Side-chain changes in a minibinder against a bacterial Rha family regulator

A helical glutamate was the most distinctive residue of this site on a bacterial Rha family transcriptional regulator, accepting hydrogen bonds directly from the backbone of an 84-residue minibinder. Nothing here was measured: all structures and effects are predictions.

Target sequence: IVEQNETHYVDSREVAEMIGKRHDNLVRDIKGYIKVLEDSSKLSSHNFFEESTYVNSQNTVQPCYLLTKKGCDIVANKMTGSKGILFTATYVDAFHKMDEYIKQQAQLNVPQTPMQE

Starting binder sequence: MSSFEILLEIVRAFARNAEEARKGKRIKEAFKEAKELVKEARKYVKEISPEERQELIKELFKYYKNGFLFTLFPELLDILKSAQ

Predicted structure:
Amino acid sequence: IVEQNETHYVDSREVAEMIGKRHDNLVRDIKGYIKVLEDSSKLSSHNFFEESTYVNSQNTVQPCYLLTKKGCDIVANKMTGSKGILFTATYVDAFHKMDEYIKQQAQLNVPQTPMQE
Amino acid sequence: MSSFEILLEIVRAFARNAEEARKGKRIKEAFKEAKELVKEARKYVKEISPEERQELIKELFKYYKNGFLFTLFPELLDILKSAQ
Repeated sequence: IVEQNETHYVDSREVAEMIGKRHDNLVRDIKGYIKVLEDSSKLSSHNFFEESTYVNSQNTVQPCYLLTKKGCDIVANKMTGSKGILFTATYVDAFHKMDEYIKQQAQLNVPQTPMQE
Repeated sequence: MSSFEILLEIVRAFARNAEEARKGKRIKEAFKEAKELVKEARKYVKEISPEERQELIKELFKYYKNGFLFTLFPELLDILKSAQ
């Protein structure tokens, strides 16, 4: 049984800022990762990276990616040193907190409001 | 302005900042501005009631859905939750 209702993503532009890499270089790297995944025919790249676009300062449409936690794992695995550690710690914590918040929010949205008061 | 009204403005400003960053190239400035909003929120969070806290969390969550500034959103949420 597979559940996809609460998939969280981080934008590749945000990832690039966090790891100190030019965004166009990160996009190139991710395209390479997608090719490896698709060439394997055993893994769907869509579980890691979703294609997206944005408009840059020159008013042209440019590619970007939305990364799942699994996508962040691939990017982090190619990093060394303190930047890799900090990036990993940050996205792991963020994904965990978002999952916990959504669970708590579902509990808080129970619609039973007393009317007798 | 009450602390609740100030925090509500902060939450809404955070959401506007995230959407502007998504639409353009100003991501470094967006991170800097968002960090300042998080710092500002800390000044007022102790003065709100549990009911006001829940309202602010709902307002913040209303705008987050695969949102830009994903890594700063949990920090603001933690601050709001710490009002308990």

That glutamate, target E14, was held by binder L69, F70 and T71, where a loop entered the fourth helix. The binder's second helix lay against target R13, E14 and E17, while its third and fourth met the target helix bearing A94, K97, M98 and Y101. Each variant was built on and compared with the working design, the best so far. Mutations always refer to the binder.

R22N+Y64V was predicted to be tolerated, with no gain, and was not kept. In the first helix, N22 lacked the backbone hydrogen bond between R22 and target R13, and the shorter loop residue V64 only grazed target M98. Neither contact appeared essential in the starting design.

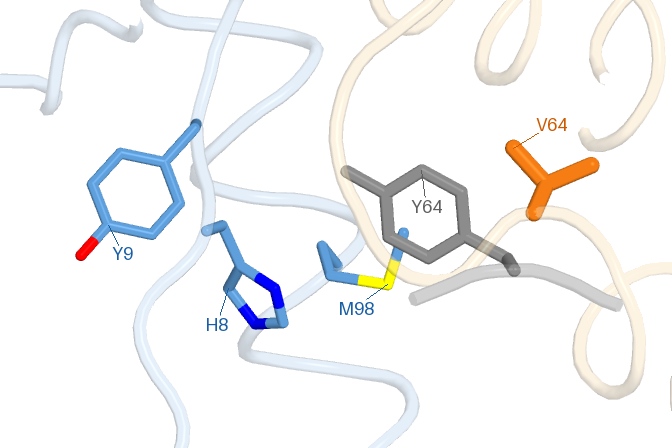
Y64V near target H8, Y9 and M98, with the old side chain gray, the new one orange and target residues blue. Dashes in these pictures mark polar contacts in a single prediction; a bond that most other predictions lack is treated as absent in the text.

R22W+F31E was computed to be unfavorable and was dropped. No reliable pose emerged, so the new contacts were unknown. F31, in the second helix, had rested against target E14 and E17, where another glutamate might be repelled, though the bulky tryptophan could also have been responsible.

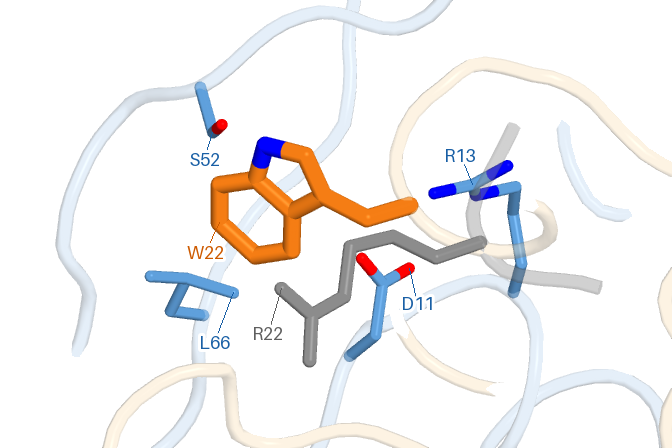
R22W with target D11, R13, S52 and L66.

N66H+L77P was less likely to bind, by the model, and was also set aside. The loop residue N66 had touched target Y9, and L77 had met target Y101, but the variant could not be placed with confidence. Proline lacks a backbone NH and may have disrupted the fourth helix.

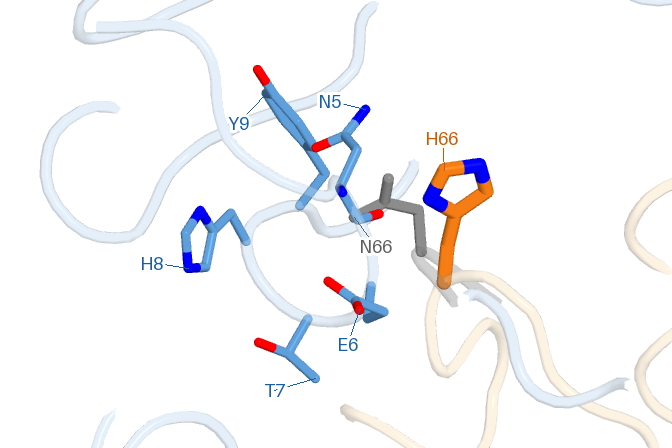
N66H with target N5, E6, T7, H8 and Y9.

For I27L+F70L the predicted effect was neutral, so the working design stood. L27, in the second helix, still touched target R13. L70 gave up the ring's contacts with target H8, V10, A94, F95 and M98 but kept the backbone hydrogen bond to target E14, suggesting that this bond mattered more than the ring.

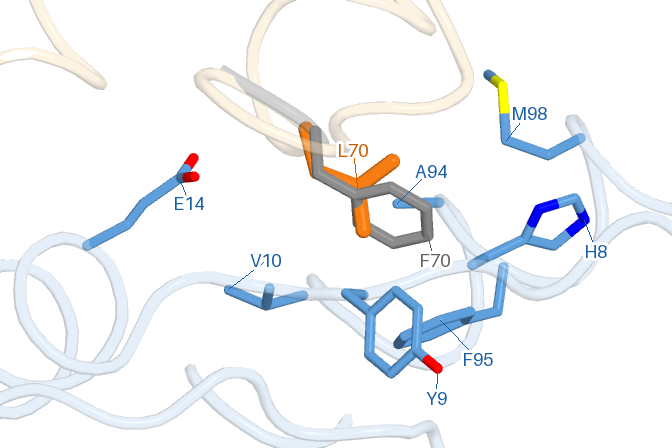
F70L with target H8, Y9, V10, E14, A94, F95 and M98.

K58R+F70I was predicted to be tolerated without improvement and was not adopted. In the third helix, R58 stayed as marginal to target Y101 and Q105 as the lysine had been. I70 retained target V10 and A94 and the bond to E14, so an aliphatic side chain again seemed adequate.

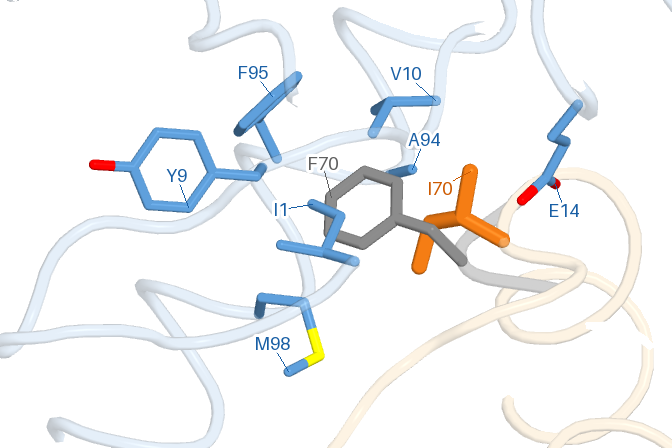
F70I with target I1, Y9, V10, E14, A94, F95 and M98.

F61N+L69Y left the prediction about level and was not retained. F61, in the third helix, had covered target Y101, I102 and Q105; asparagine met only Y101 but added a hydrogen bond to it, perhaps in compensation. Y69 preserved the bond to target E14, which used the backbone rather than the side chain.

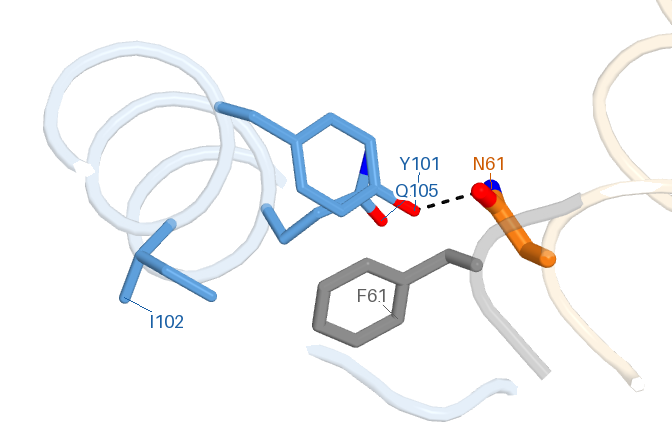
F61N with target Y101, I102 and Q105.

K39E+F61L was predicted to be advantageous and became the working design. Position 39, in the second helix, had no lasting target contact before or after. L61 lost target I102 but kept Y101 and Q105. Meanwhile binder I27 reached target E17, binder L77 reached target M98, and binder D78 gained a backbone hydrogen bond with target Y101. The smaller leucine may have let the helices settle closer, though a contribution from the charge reversal could not be excluded.

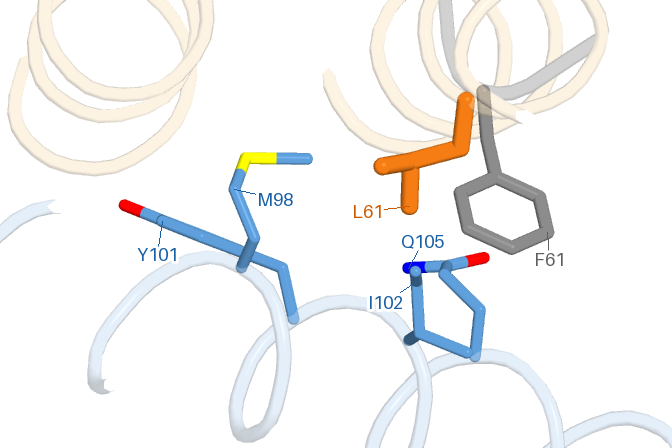
F61L with target M98, Y101, I102 and Q105.

K28L+F70M was computed to be strongly unfavorable and was rejected. No dependable pose was found. K28, in the second helix, had lain against target E17, and leucine removed a positive charge beside that acid. Since position 70 had accepted other nonpolar residues, the lysine's loss was a plausible cause, although methionine was never tested alone.

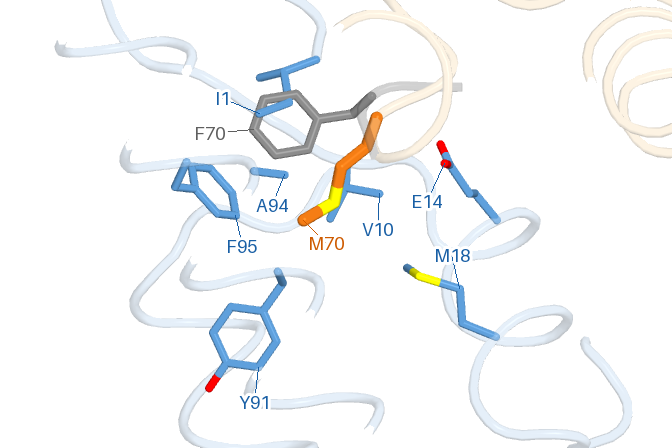
F70M with target I1, V10, E14, M18, Y91, A94 and F95.

The predicted effect of L72A+D78A, both in the fourth helix, was sharply negative, and neither was kept. D78 had formed a salt bridge with target K97 and hydrogen bonds with target Y101; alanine merely touched Y101. L72 had no persistent target contact, but shortening it may have weakened the binder's own packing.

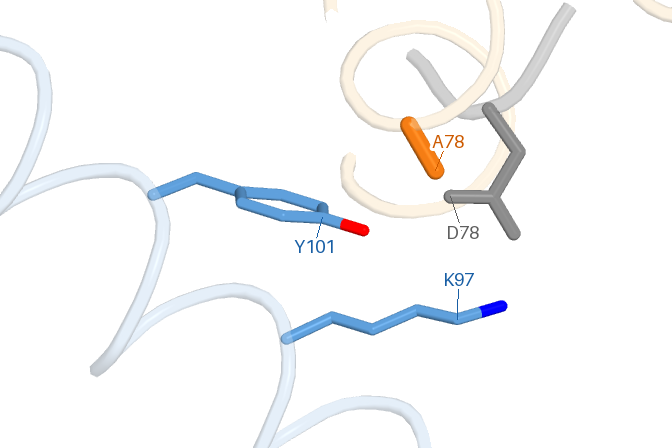
D78A with target K97 and Y101.

I27Y+F31L was predicted to be damaging and was discarded. Both original residues had lain against target E14 and E17. Y27 kept only E17, L31 made no stable contact, and binder K28 lost E17 too. The larger tyrosine may have held the second helix away from the target.

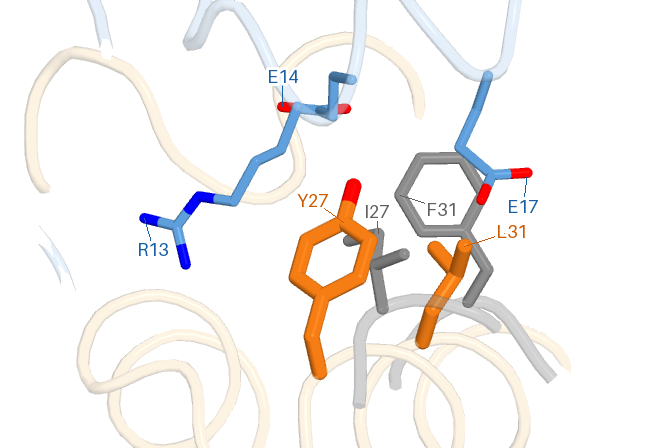
I27Y and F31L with target R13, E14 and E17, the old binder laid onto the new pose.

By the model, K58V+Y64N was much less likely to bind, so the working design was unchanged. Valine removed only K58's glancing contacts. Y64, however, now hydrogen-bonded to target H8 and lay against H8, M98 and I102, and asparagine lost all of this. The contacts gained with K39E+F61L also vanished. Tyrosine 64, dispensable at the start, seemed to have become important in this setting.

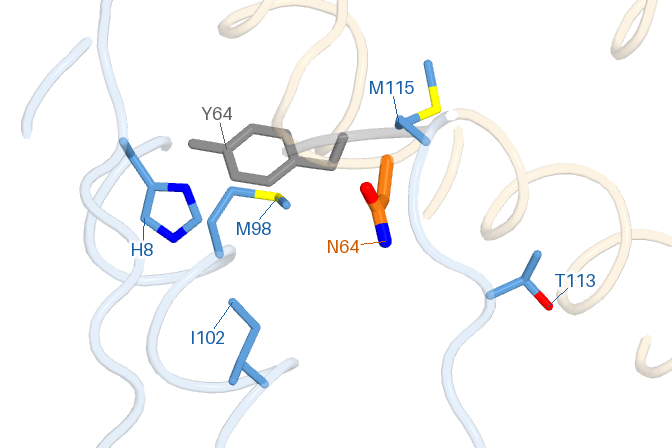
Y64N with target H8, M98, I102, T113 and M115.

K28H+Y64Q was computed to be highly unfavorable and was not taken forward. H28 still touched target E17 and even hydrogen-bonded to it, though histidine is usually uncharged. Q64 reached only target M98, and binder D78 again lost its backbone bond with target Y101. This fitted a need for the tyrosine, without clearing the histidine.

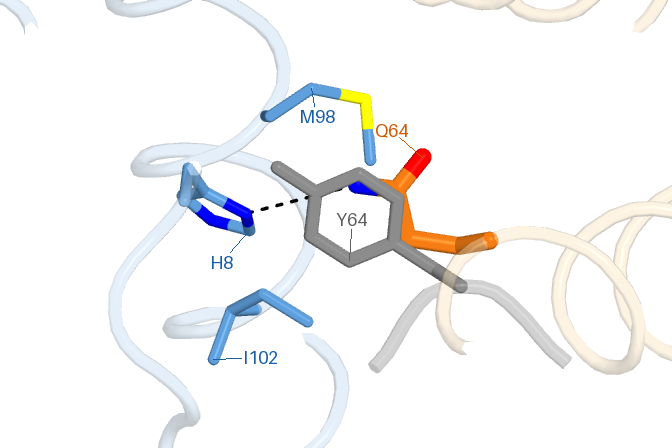
Y64Q with target H8, M98 and I102.

I27Q+K81L was predicted to be very damaging and was abandoned. Q27 touched target R13 instead of E14 and E17, while L81, in the fourth helix, met target Y101 as the lysine had. Losing isoleucine's compact nonpolar surface may have hurt, but the contacts did not explain so large a drop.

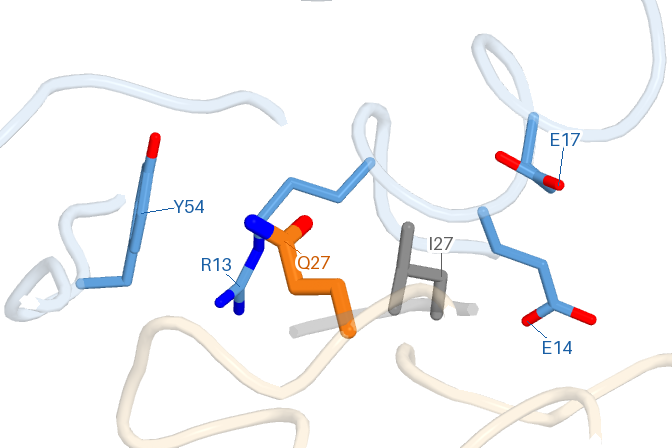
I27Q with target R13, E14, E17 and Y54.

For L61I+L72E the predicted effect was strongly negative, and the pair was dropped. I61 kept target Q105 but lost Y101, as did the backbone bond involving binder D78. Isoleucine branches closer to the backbone than leucine, which may have spoiled the fit. E72 had no regular target contact, but its charge could have disturbed the binder's fold.

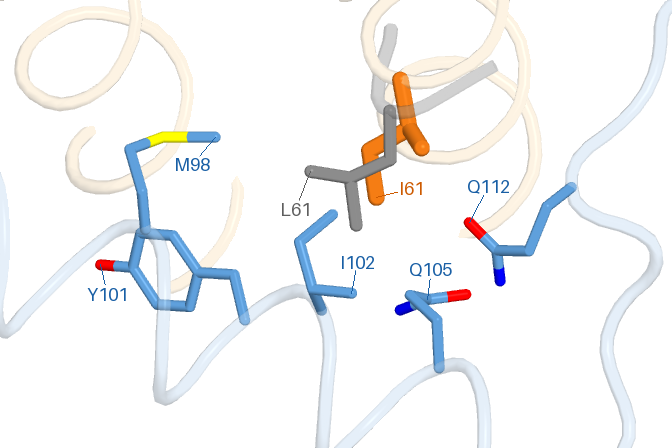
L61I with target M98, Y101, I102, Q105 and Q112.

K25D+P74A was computed to be favorable and became the working design. In the loop before the second helix, K25 had made no steady contact, whereas D25 lay against target N56 and S57 and hydrogen-bonded to S57, including its backbone. A short carboxylate suits such donors. In the fourth helix, A74 kept target A94 and M98 but released K97. Binder K28 gained a salt bridge with target E17, while binder I27 lost E17 and binder L61 lost target Q105. The new loop contact offered a likely explanation, though removing proline may also have helped.

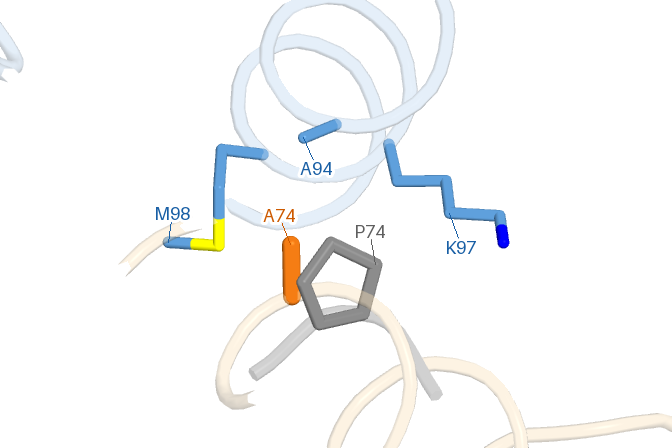
P74A with target A94, K97 and M98.

F31L+L77V was more likely to bind, by the model, and was carried forward. L31 kept target E17 but gave up E14 and M18, and V77 preserved the contacts with target M98 and Y101. Binder I27 regained target E17, while the K28 salt bridge disappeared. The contacts did not clearly explain the gain. F31L had fared worse alongside I27Y, so its partner or the intervening mutations evidently mattered.

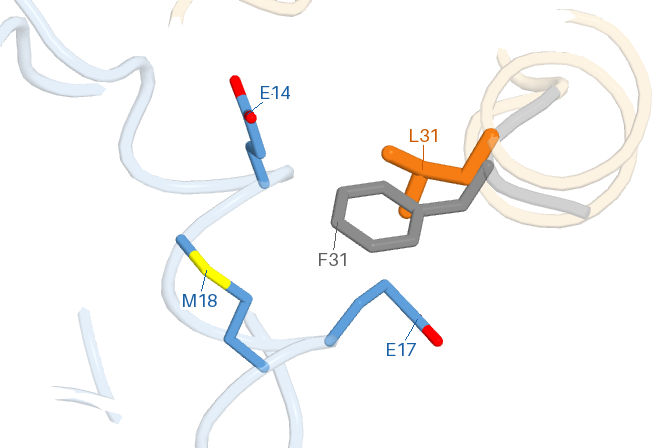
F31L with target E14, E17 and M18.

This design was the best overall, carrying K25D+F31L+K39E+F61L+P74A+L77V. It was predicted to be far more favorable than the start, with a confidently modelled interface.

Final binder sequence: MSSFEILLEIVRAFARNAEEARKGDRIKEALKEAKELVEEARKYVKEISPEERQELIKELLKYYKNGFLFTLFAELVDILKSAQ

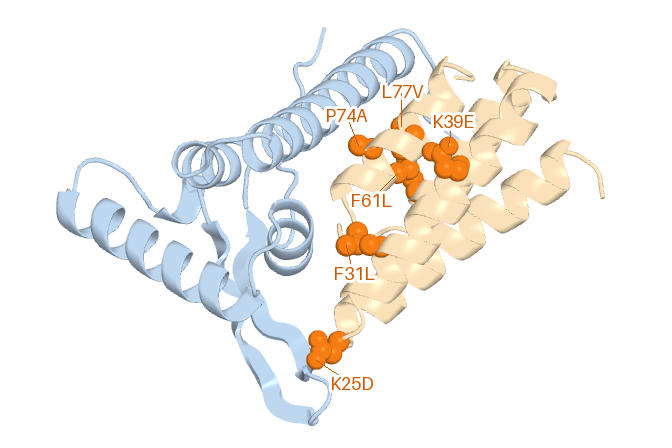
The final complex, with the target pale blue, the binder pale orange and side chains that differ from the start as orange spheres.

The predictions favored a binder that held target E14 through the backbone of positions 69 to 71 and the T71 side chain, with phenylalanine, leucine or isoleucine at 70. They favored compact nonpolar residues at binder 27 and 31 along target R13, E14 and E17, lysine at 28 beside target E17, and aspartate at 25 facing target S57. Along the target's M98 and Y101 helix, they favored modest hydrophobic side chains, binder L61, A74 and V77, with binder D78 paired to target K97.

Because mutations came in pairs, the cautions were inferences. The predictions argued against tyrosine or glutamine at binder 27, an acid at 31, isoleucine at 61 and proline at 77. They also favored leaving binder Y64 and L72 alone, even though neither was among the final design's main target contacts.